Interviewer: The starting design is a 92-residue minibinder: HKLKINRKDLARALLVLLLAMDPEAQGLEPPDNIKSAKEALEKTGKFKIISIKEEELSEDMVRLTMRILEKKRGRINRIIMYANEDGEYTIN

Its target is an HPr-rel-A system PqqD family protein from Acidovorax: MRAVSADAAPAQPVPAGRWHCPRREDYLLQLWPDGAVVYDYASGDIHALSPVAGELLQQVLAAPQSCSESLALALLGEPPTAHDVRRVDKLLQDFESLGFIEPCSA

Backbone model:
């Protein structure tokens, strides 16, 4: 029985892009142990964030040009799994959709 | 069953708006309820809450939008929050 070639699927792309916040001076981020809130001075919009999302945004604002893997490492304090990296990447995409961050030019 | 907006997150959002406009608020304890946060905002004389709207986006999700006028600048600020089955959410 041979099944090796039938199981060959294209590798899923890993998130490799880096992120920055070009308007970082426009944000006021407050964190609590169980939540976070961010205010965008330019738009006047205020959003509630989970504790993890708040910590992630804080990291991106403080350390621009970070990728999903390095941010996941910083957030967890230990090597992230591929699942962790994809969850962090999803949060970063949500931040991008709200205008908080942009992918770095590559 | 009707989903509910988390009052703590809304109160915190109101506090952050106050902090953004008044540096002297930085030493205040965050309120744990909407009434205290609203009183703090109104006490400044700088804000007016214009509207509060809740929209059911799905069976599992409600979006609250609160519009707050900053009187000096005429700017309308928006608190935008989502509630789910757990009664609160945020960007997850």
């Amino acid at each position: 029985m041979r099944a090796v070639s039938a199981d060959a699927a294209p590798a899923q792309p890993v998130p490799a892009g880096r992120w920055h916040c070009p308007r970082r001076e426009d944000y006021l981020l407050q964190l609590w142990p169980d939540g976070a809130v961010v205010y965008d001075y330019a738009s006047g919009d205020i959003h509630a964030l989970s504790p993890v999302a708040g910590e992630l945004l804080q990291q991106v604002l403080a350390a621009p040009q970070s990728c999903s893997e390095s941010l996941a490492l910083a957030l967890l304090g230990e090597p992230p799994t591929a699942h962790d990296v994809r969850r962090v990447d999803k949060l970063l995409q949500d931040f991008e959709s709200l205008g908080f961050i942009e992918p770095c030019s590559a | 069953h009707k989903l509910k907006i988390n009052r703590k997150d809304l109160a915190r959002a109101l506090l952050v708006l106050l902090l953004a406009m008044d540096p002297e608020a930085q030493g205040l304890e965050p309120p744990d309820n909407i009434k205290s946060a609203k009183e703090a905002l109104e006490k400044t004389g700088k804000f007016k809450i214009i509207s509060i709207k809740e929209e059911e986006l799905s069976e599992d999700m409600v979006r609250l939008t609160m519009r707050i006028l900053e009187k000096k600048r005429g700017r309308i600020n928006r608190i935008i929050m989502y509630a789910n089955e757990d009664g609160e959410y945020t960007i997850n």

How does the binder sit?

Designer: Its first helix lies across the target's sheet, over Trp32, Val37 and Tyr39. Its third strand pairs with the target's strand around Ile46, and its tail reaches the target's helices near Phe95. All structures and binding effects here are predicted by computation, not measured in a laboratory.

Interviewer: What does methionine in place of binder Asp9 do?

Designer: Asp9, in the first helix, rests against target Ala48. Computed binding goes up sharply, and this becomes the current lead. Methionine contacts target Gly35 and Ala36, a small nonpolar patch that probably suits it better than a charged group.

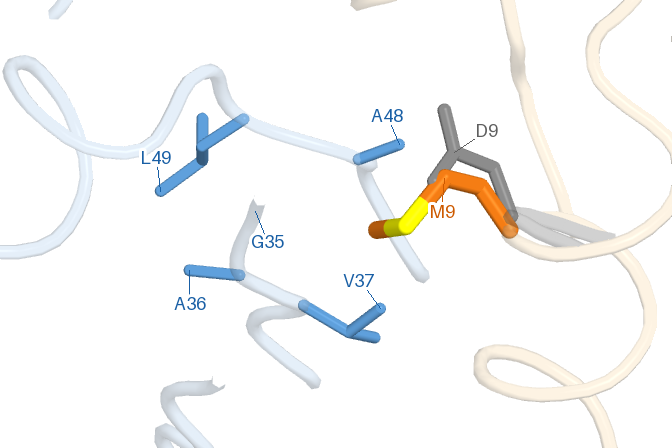
Methionine (orange) in place of binder Asp9 (gray), with target residues including Gly35, Ala36 and Ala48 in blue. Each close-up shows one of several predicted models, with close polar atoms joined by dashes; only those that persist from model to model count as bonds in the text.

Interviewer: And methionine in place of binder Ala13?

Designer: One helical turn along, Ala13 touches target Val37. The prediction is essentially unchanged, so alanine stays. Methionine also reaches target Ile46, His47 and Ala48, but binder Met9 and Met81 lose contacts, which may cancel the gain.

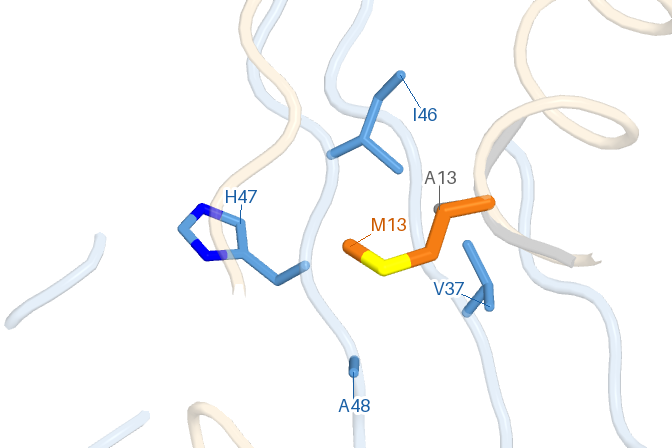
Methionine in place of binder Ala13, with target Val37, Ile46, His47 and Ala48.

Interviewer: What about lysine in place of binder Ile80?

Designer: This strand residue lies against target Asp45 and His47 and makes a backbone hydrogen bond with Ile46. The edit is predicted to destabilize the complex and is dropped. The binder sits differently, and lysine finds no lasting contact. Isoleucine's branched, strand-favoring side chain probably supports the pairing.

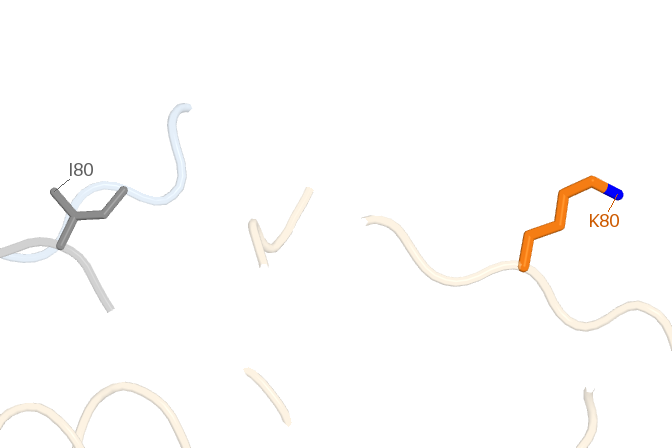
Lysine in place of binder Ile80, with the old binder laid onto the new pose.

Interviewer: Methionine in place of binder Leu17?

Designer: From the first helix, Leu17 meets target Tyr39 and Ile46. Computed binding goes down, so leucine stays. Methionine keeps only Ile46, suggesting that leucine's fork bridges the two better.

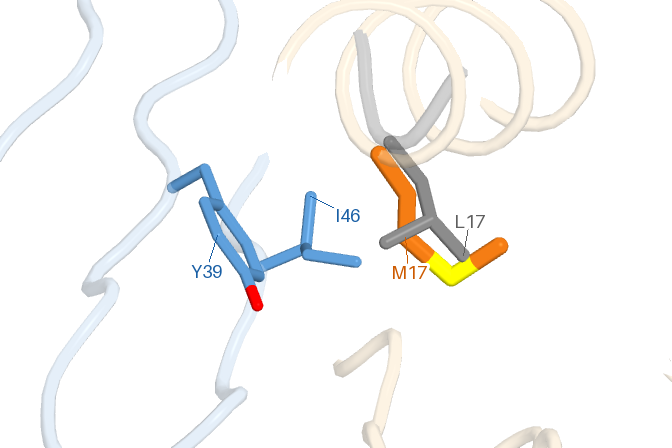
Methionine in place of binder Leu17, beside target Tyr39 and Ile46.

Interviewer: How does phenylalanine in place of binder Ile91 fare?

Designer: Ile91, in the tail, nestles among target Leu49, Ala53, Asp94, Phe95 and Leu98, with a backbone bond to Ser50. The trial comes out about level and is set aside. The ring reaches target Leu91 but gives up Ala53 and the Ser50 bond, while neighboring tail contacts fall away. Extra bulk seems merely to trade contacts.

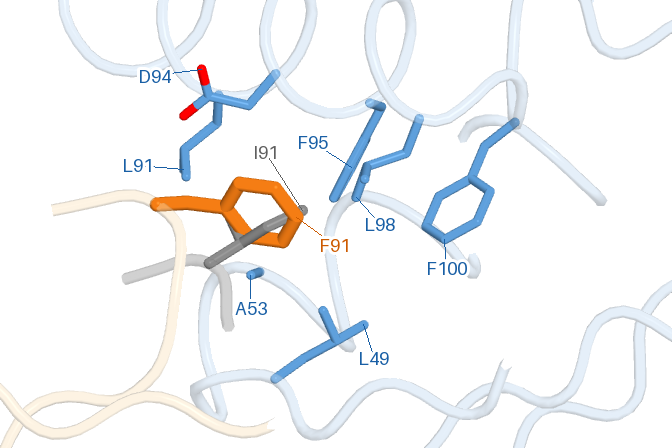
Phenylalanine in place of binder Ile91, among target residues including Leu49, Leu91 and Phe95.

Interviewer: And leucine in place of binder Ala20?

Designer: Ala20, late in the first helix, touches target Tyr39 and Tyr41, and its backbone hydrogen-bonds to Tyr41. Leucine comes out far behind in the prediction and is dropped. It reaches target Leu28, but the hydrogen bond goes, as do contacts from binder Val16 and Leu17. It may be wedging the helix away.

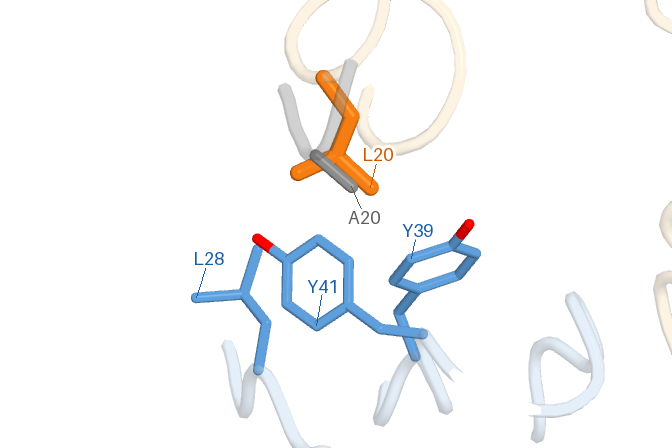
Leucine in place of binder Ala20, with target Leu28, Tyr39 and Tyr41.

Interviewer: Valine in place of binder Ile79?

Designer: Ile79 leans from the third strand onto target Ile46. Computed binding hardly moves, and the current lead stands. Valine keeps that contact, so the extra carbon appears dispensable.

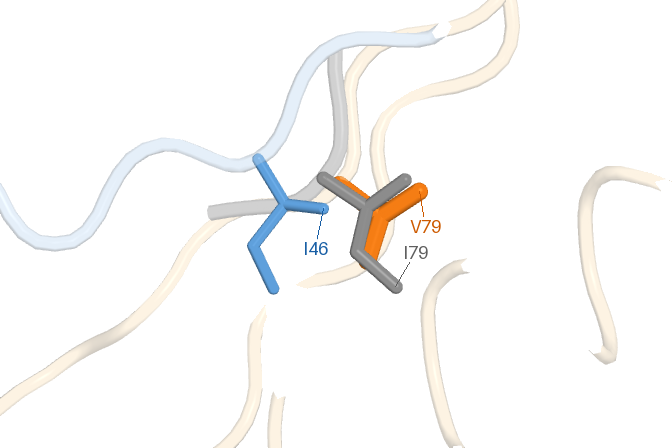
Valine in place of binder Ile79, beside target Ile46.

Interviewer: What about histidine in place of binder Ile76?

Designer: Earlier in that strand, Ile76 only grazes target Ser43. The prediction is about even, so isoleucine remains. Histidine just brushes target Ser43 and Gly44, probably too lightly to matter.

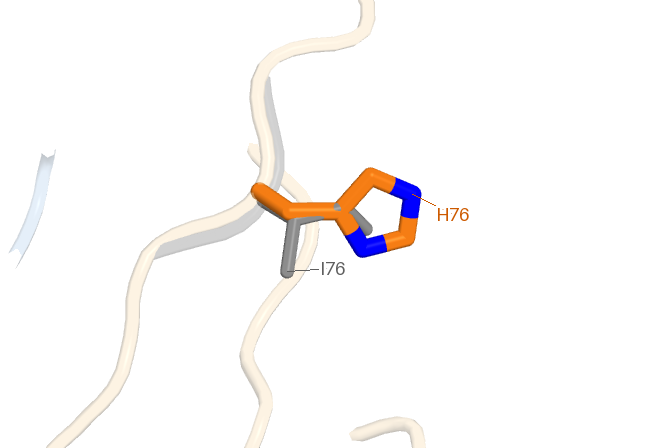
Histidine in place of binder Ile76, with no target residue close enough to draw.

Interviewer: And glutamate in place of binder Ile34?

Designer: Ile34, in the third helix, has no sustained contact with the target. The edit is predicted to stabilize the complex and joins Met9 in the current lead. Glutamate makes no lasting contact either. Elsewhere, binder Tyr89 gains target Pro51 and binder Asn92 bonds to target Ser50, while binder Leu19 loses target Gln30. The effect may be indirect; these contacts don't clearly explain it.

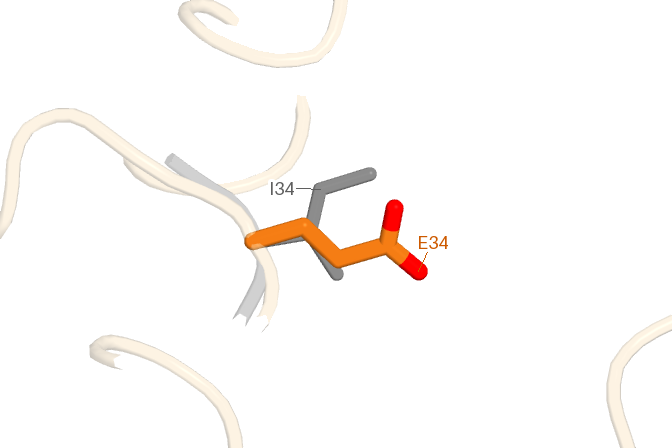
Glutamate in place of binder Ile34, with no target residue near enough to show.

Interviewer: Take two binder edits together: glycine in place of Ala20 and valine in place of Arg78.

Designer: Ala20 touches target Tyr39 and Tyr41. Arg78 forms a salt bridge with target Asp45 and backbone bonds with Gly44 and Ile46. The pair comes out behind in the prediction and is dropped. Glycine only skims target Leu28 and Tyr41, while valine keeps the backbone bonds without the salt bridge. Either loss could be responsible.

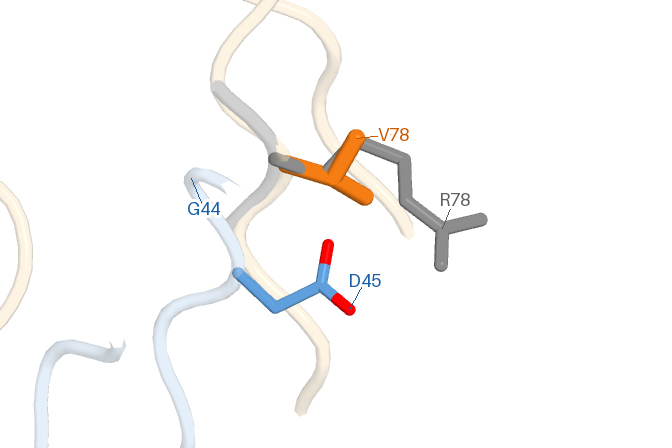
Valine in place of binder Arg78, with target Gly44 and Asp45.

Interviewer: Histidine in place of binder Asn77, with serine in place of Thr90?

Designer: In the strand, Asn77 hydrogen-bonds to target Tyr39 and touches Gly44. In the tail, Thr90 touches target His47 and pairs with Ala48's backbone. Computed binding holds about steady, and neither edit is kept. Histidine preserves asparagine's contacts and also lies against Tyr39, whereas serine loses its hold. The effects might offset each other.

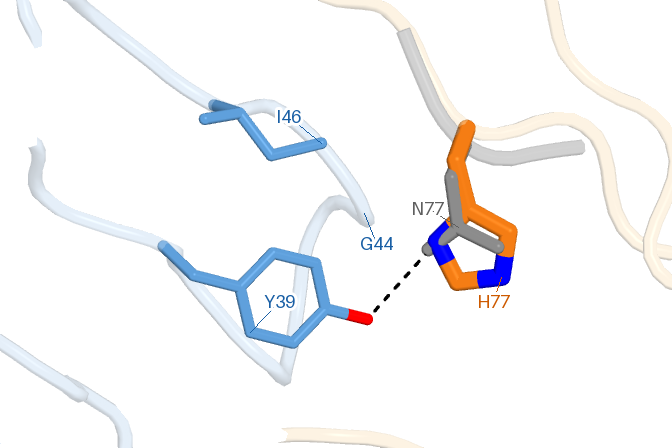
Histidine in place of binder Asn77, with target Tyr39, Gly44 and Ile46.

Interviewer: What does methionine in place of binder Leu17 do now that Glu34 is present?

Designer: Leu17 still spans target Tyr39 and Ile46. This time the edit is predicted to destabilize the complex greatly, and leucine stays. Methionine again loses Tyr39, which supports the importance of that contact. Binder Asn92 also loses its bond to target Ser50, possibly adding to the cost.

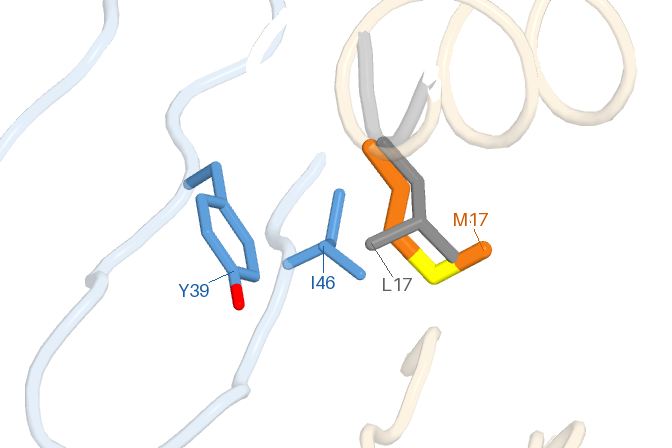
Methionine in place of binder Leu17, with target Tyr39 and Ile46.

Interviewer: How about leucine in place of binder Arg12, plus phenylalanine in place of Leu15?

Designer: Both are in the first helix. Arg12 lies on target Trp32 and forms a salt bridge with Asp34, while Leu15 scarcely reaches Trp32. Computed binding goes up, and both edits enter the current lead. The salt bridge goes, but Leu12, Phe15 and binder Val16 all contact Trp32. Fuller nonpolar cover of that ring may be the reason, though neither edit can be credited alone.

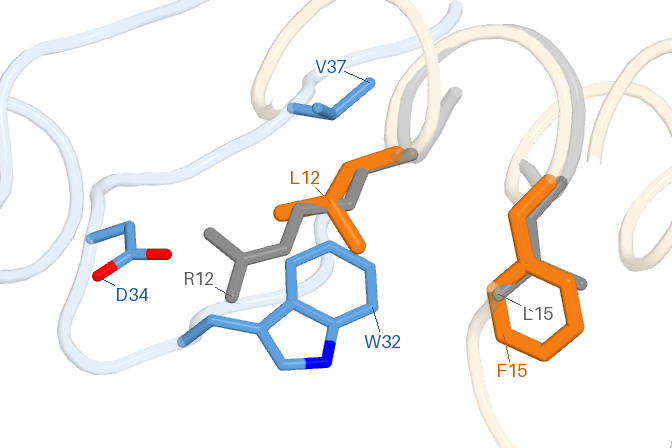
Leucine and phenylalanine in place of binder Arg12 and Leu15, with target Trp32, Asp34 and Val37.

Interviewer: And arginine in place of binder Leu12, with valine in place of Ile91?

Designer: Leu12 touches target Trp32, and Ile91 occupies the target pocket around Phe95. The prediction is roughly a tie, so the current lead stands. Arginine keeps Trp32 and regains the salt bridge to target Asp34, but binder Phe15 loses Trp32, and valine loses target Leu98. Charge pairing may compensate for reduced packing.

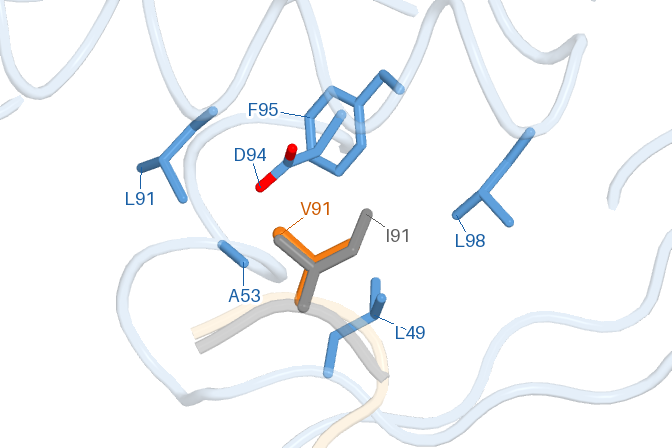
Valine in place of binder Ile91, among target residues including Leu49, Phe95 and Leu98.

Interviewer: Threonine in place of binder Ala20, with aspartate in place of Asn77?

Designer: Ala20 meets target Tyr39 and Tyr41. Asn77 touches target Gly44 and Tyr39, hydrogen-bonding to the latter. Computed binding goes down steeply, and both edits are dropped. Threonine keeps both tyrosines, but aspartate retains only Gly44. The lost bond, the new charge or threonine's poor fit to helices could each contribute.

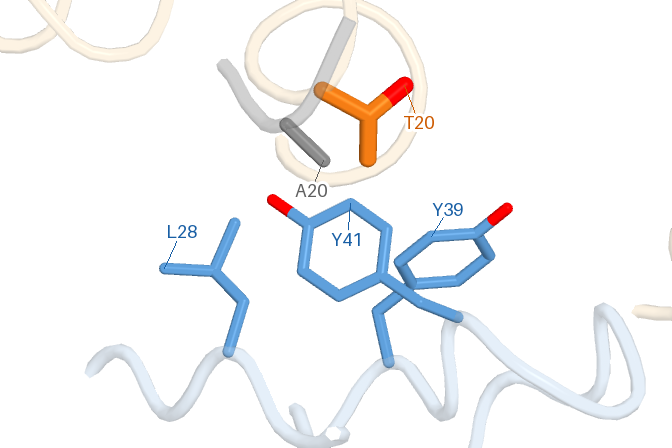
Threonine in place of binder Ala20, with target Leu28, Tyr39 and Tyr41.

Interviewer: What about tryptophan in place of binder Ala13?

Designer: Ala13 sits against target Val37. Tryptophan comes out far behind in the prediction and is not kept. No reliable arrangement emerges, so its contacts are unknown. Since flexible methionine is tolerated here, the rigid double ring is probably too bulky.

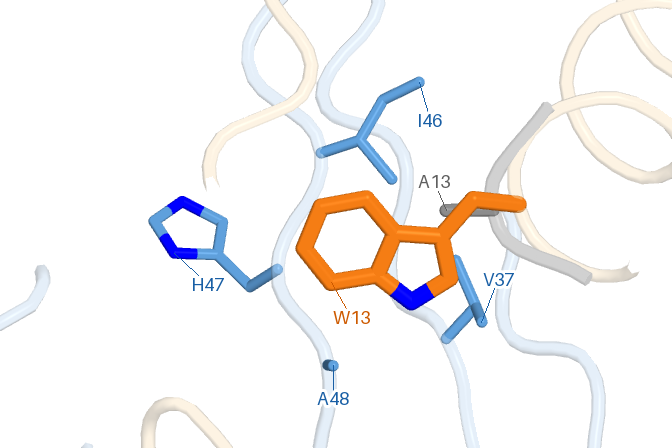
Tryptophan in place of binder Ala13, with target Val37, Ile46, His47 and Ala48.

Interviewer: Which design ranks highest overall?

Designer: The one carrying Met9, Leu12, Phe15 and Glu34. It comes out far ahead of the start, with a confidently predicted interface: HKLKINRKMLALALFVLLLAMDPEAQGLEPPDNEKSAKEALEKTGKFKIISIKEEELSEDMVRLTMRILEKKRGRINRIIMYANEDGEYTIN

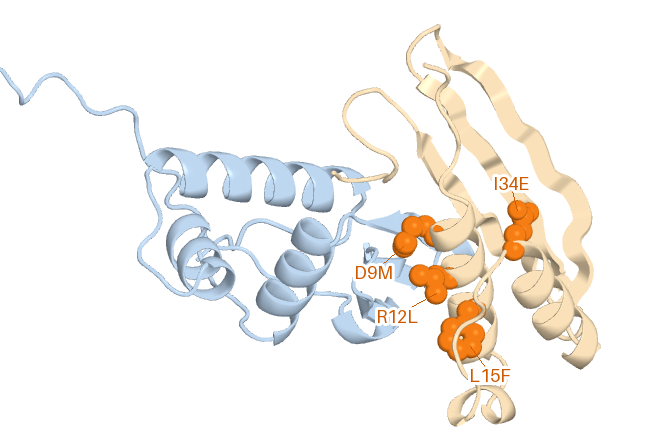
The whole final complex, with the target pale blue, the binder pale orange and side chains that differ from the start as orange spheres.

Interviewer: So what does this target want from a binder?

Designer: The predictions favor a largely nonpolar helix face. That means methionine at binder position 9, leucine at 17 bridging target Tyr39 and Ile46, and leucine and phenylalanine at 12 and 15 over target Trp32, although arginine at 12 appears workable. Alanine suits binder positions 13 and 20.

Along the binder's strand, they favor keeping Ile80, a branched nonpolar residue at 79 and, less certainly, Arg78 opposite target Asp45 and a hydrogen-bond partner for target Tyr39 at 77. Binder position 91 accepts nonpolar side chains of several sizes, and glutamate is favored at 34, away from the interface.

They disfavor tryptophan at binder position 13, methionine at 17, leucine at 20 and lysine at 80. Glycine or threonine at 20, aspartate at 77 and valine at 78 are suspect too, though each appears only in a paired edit.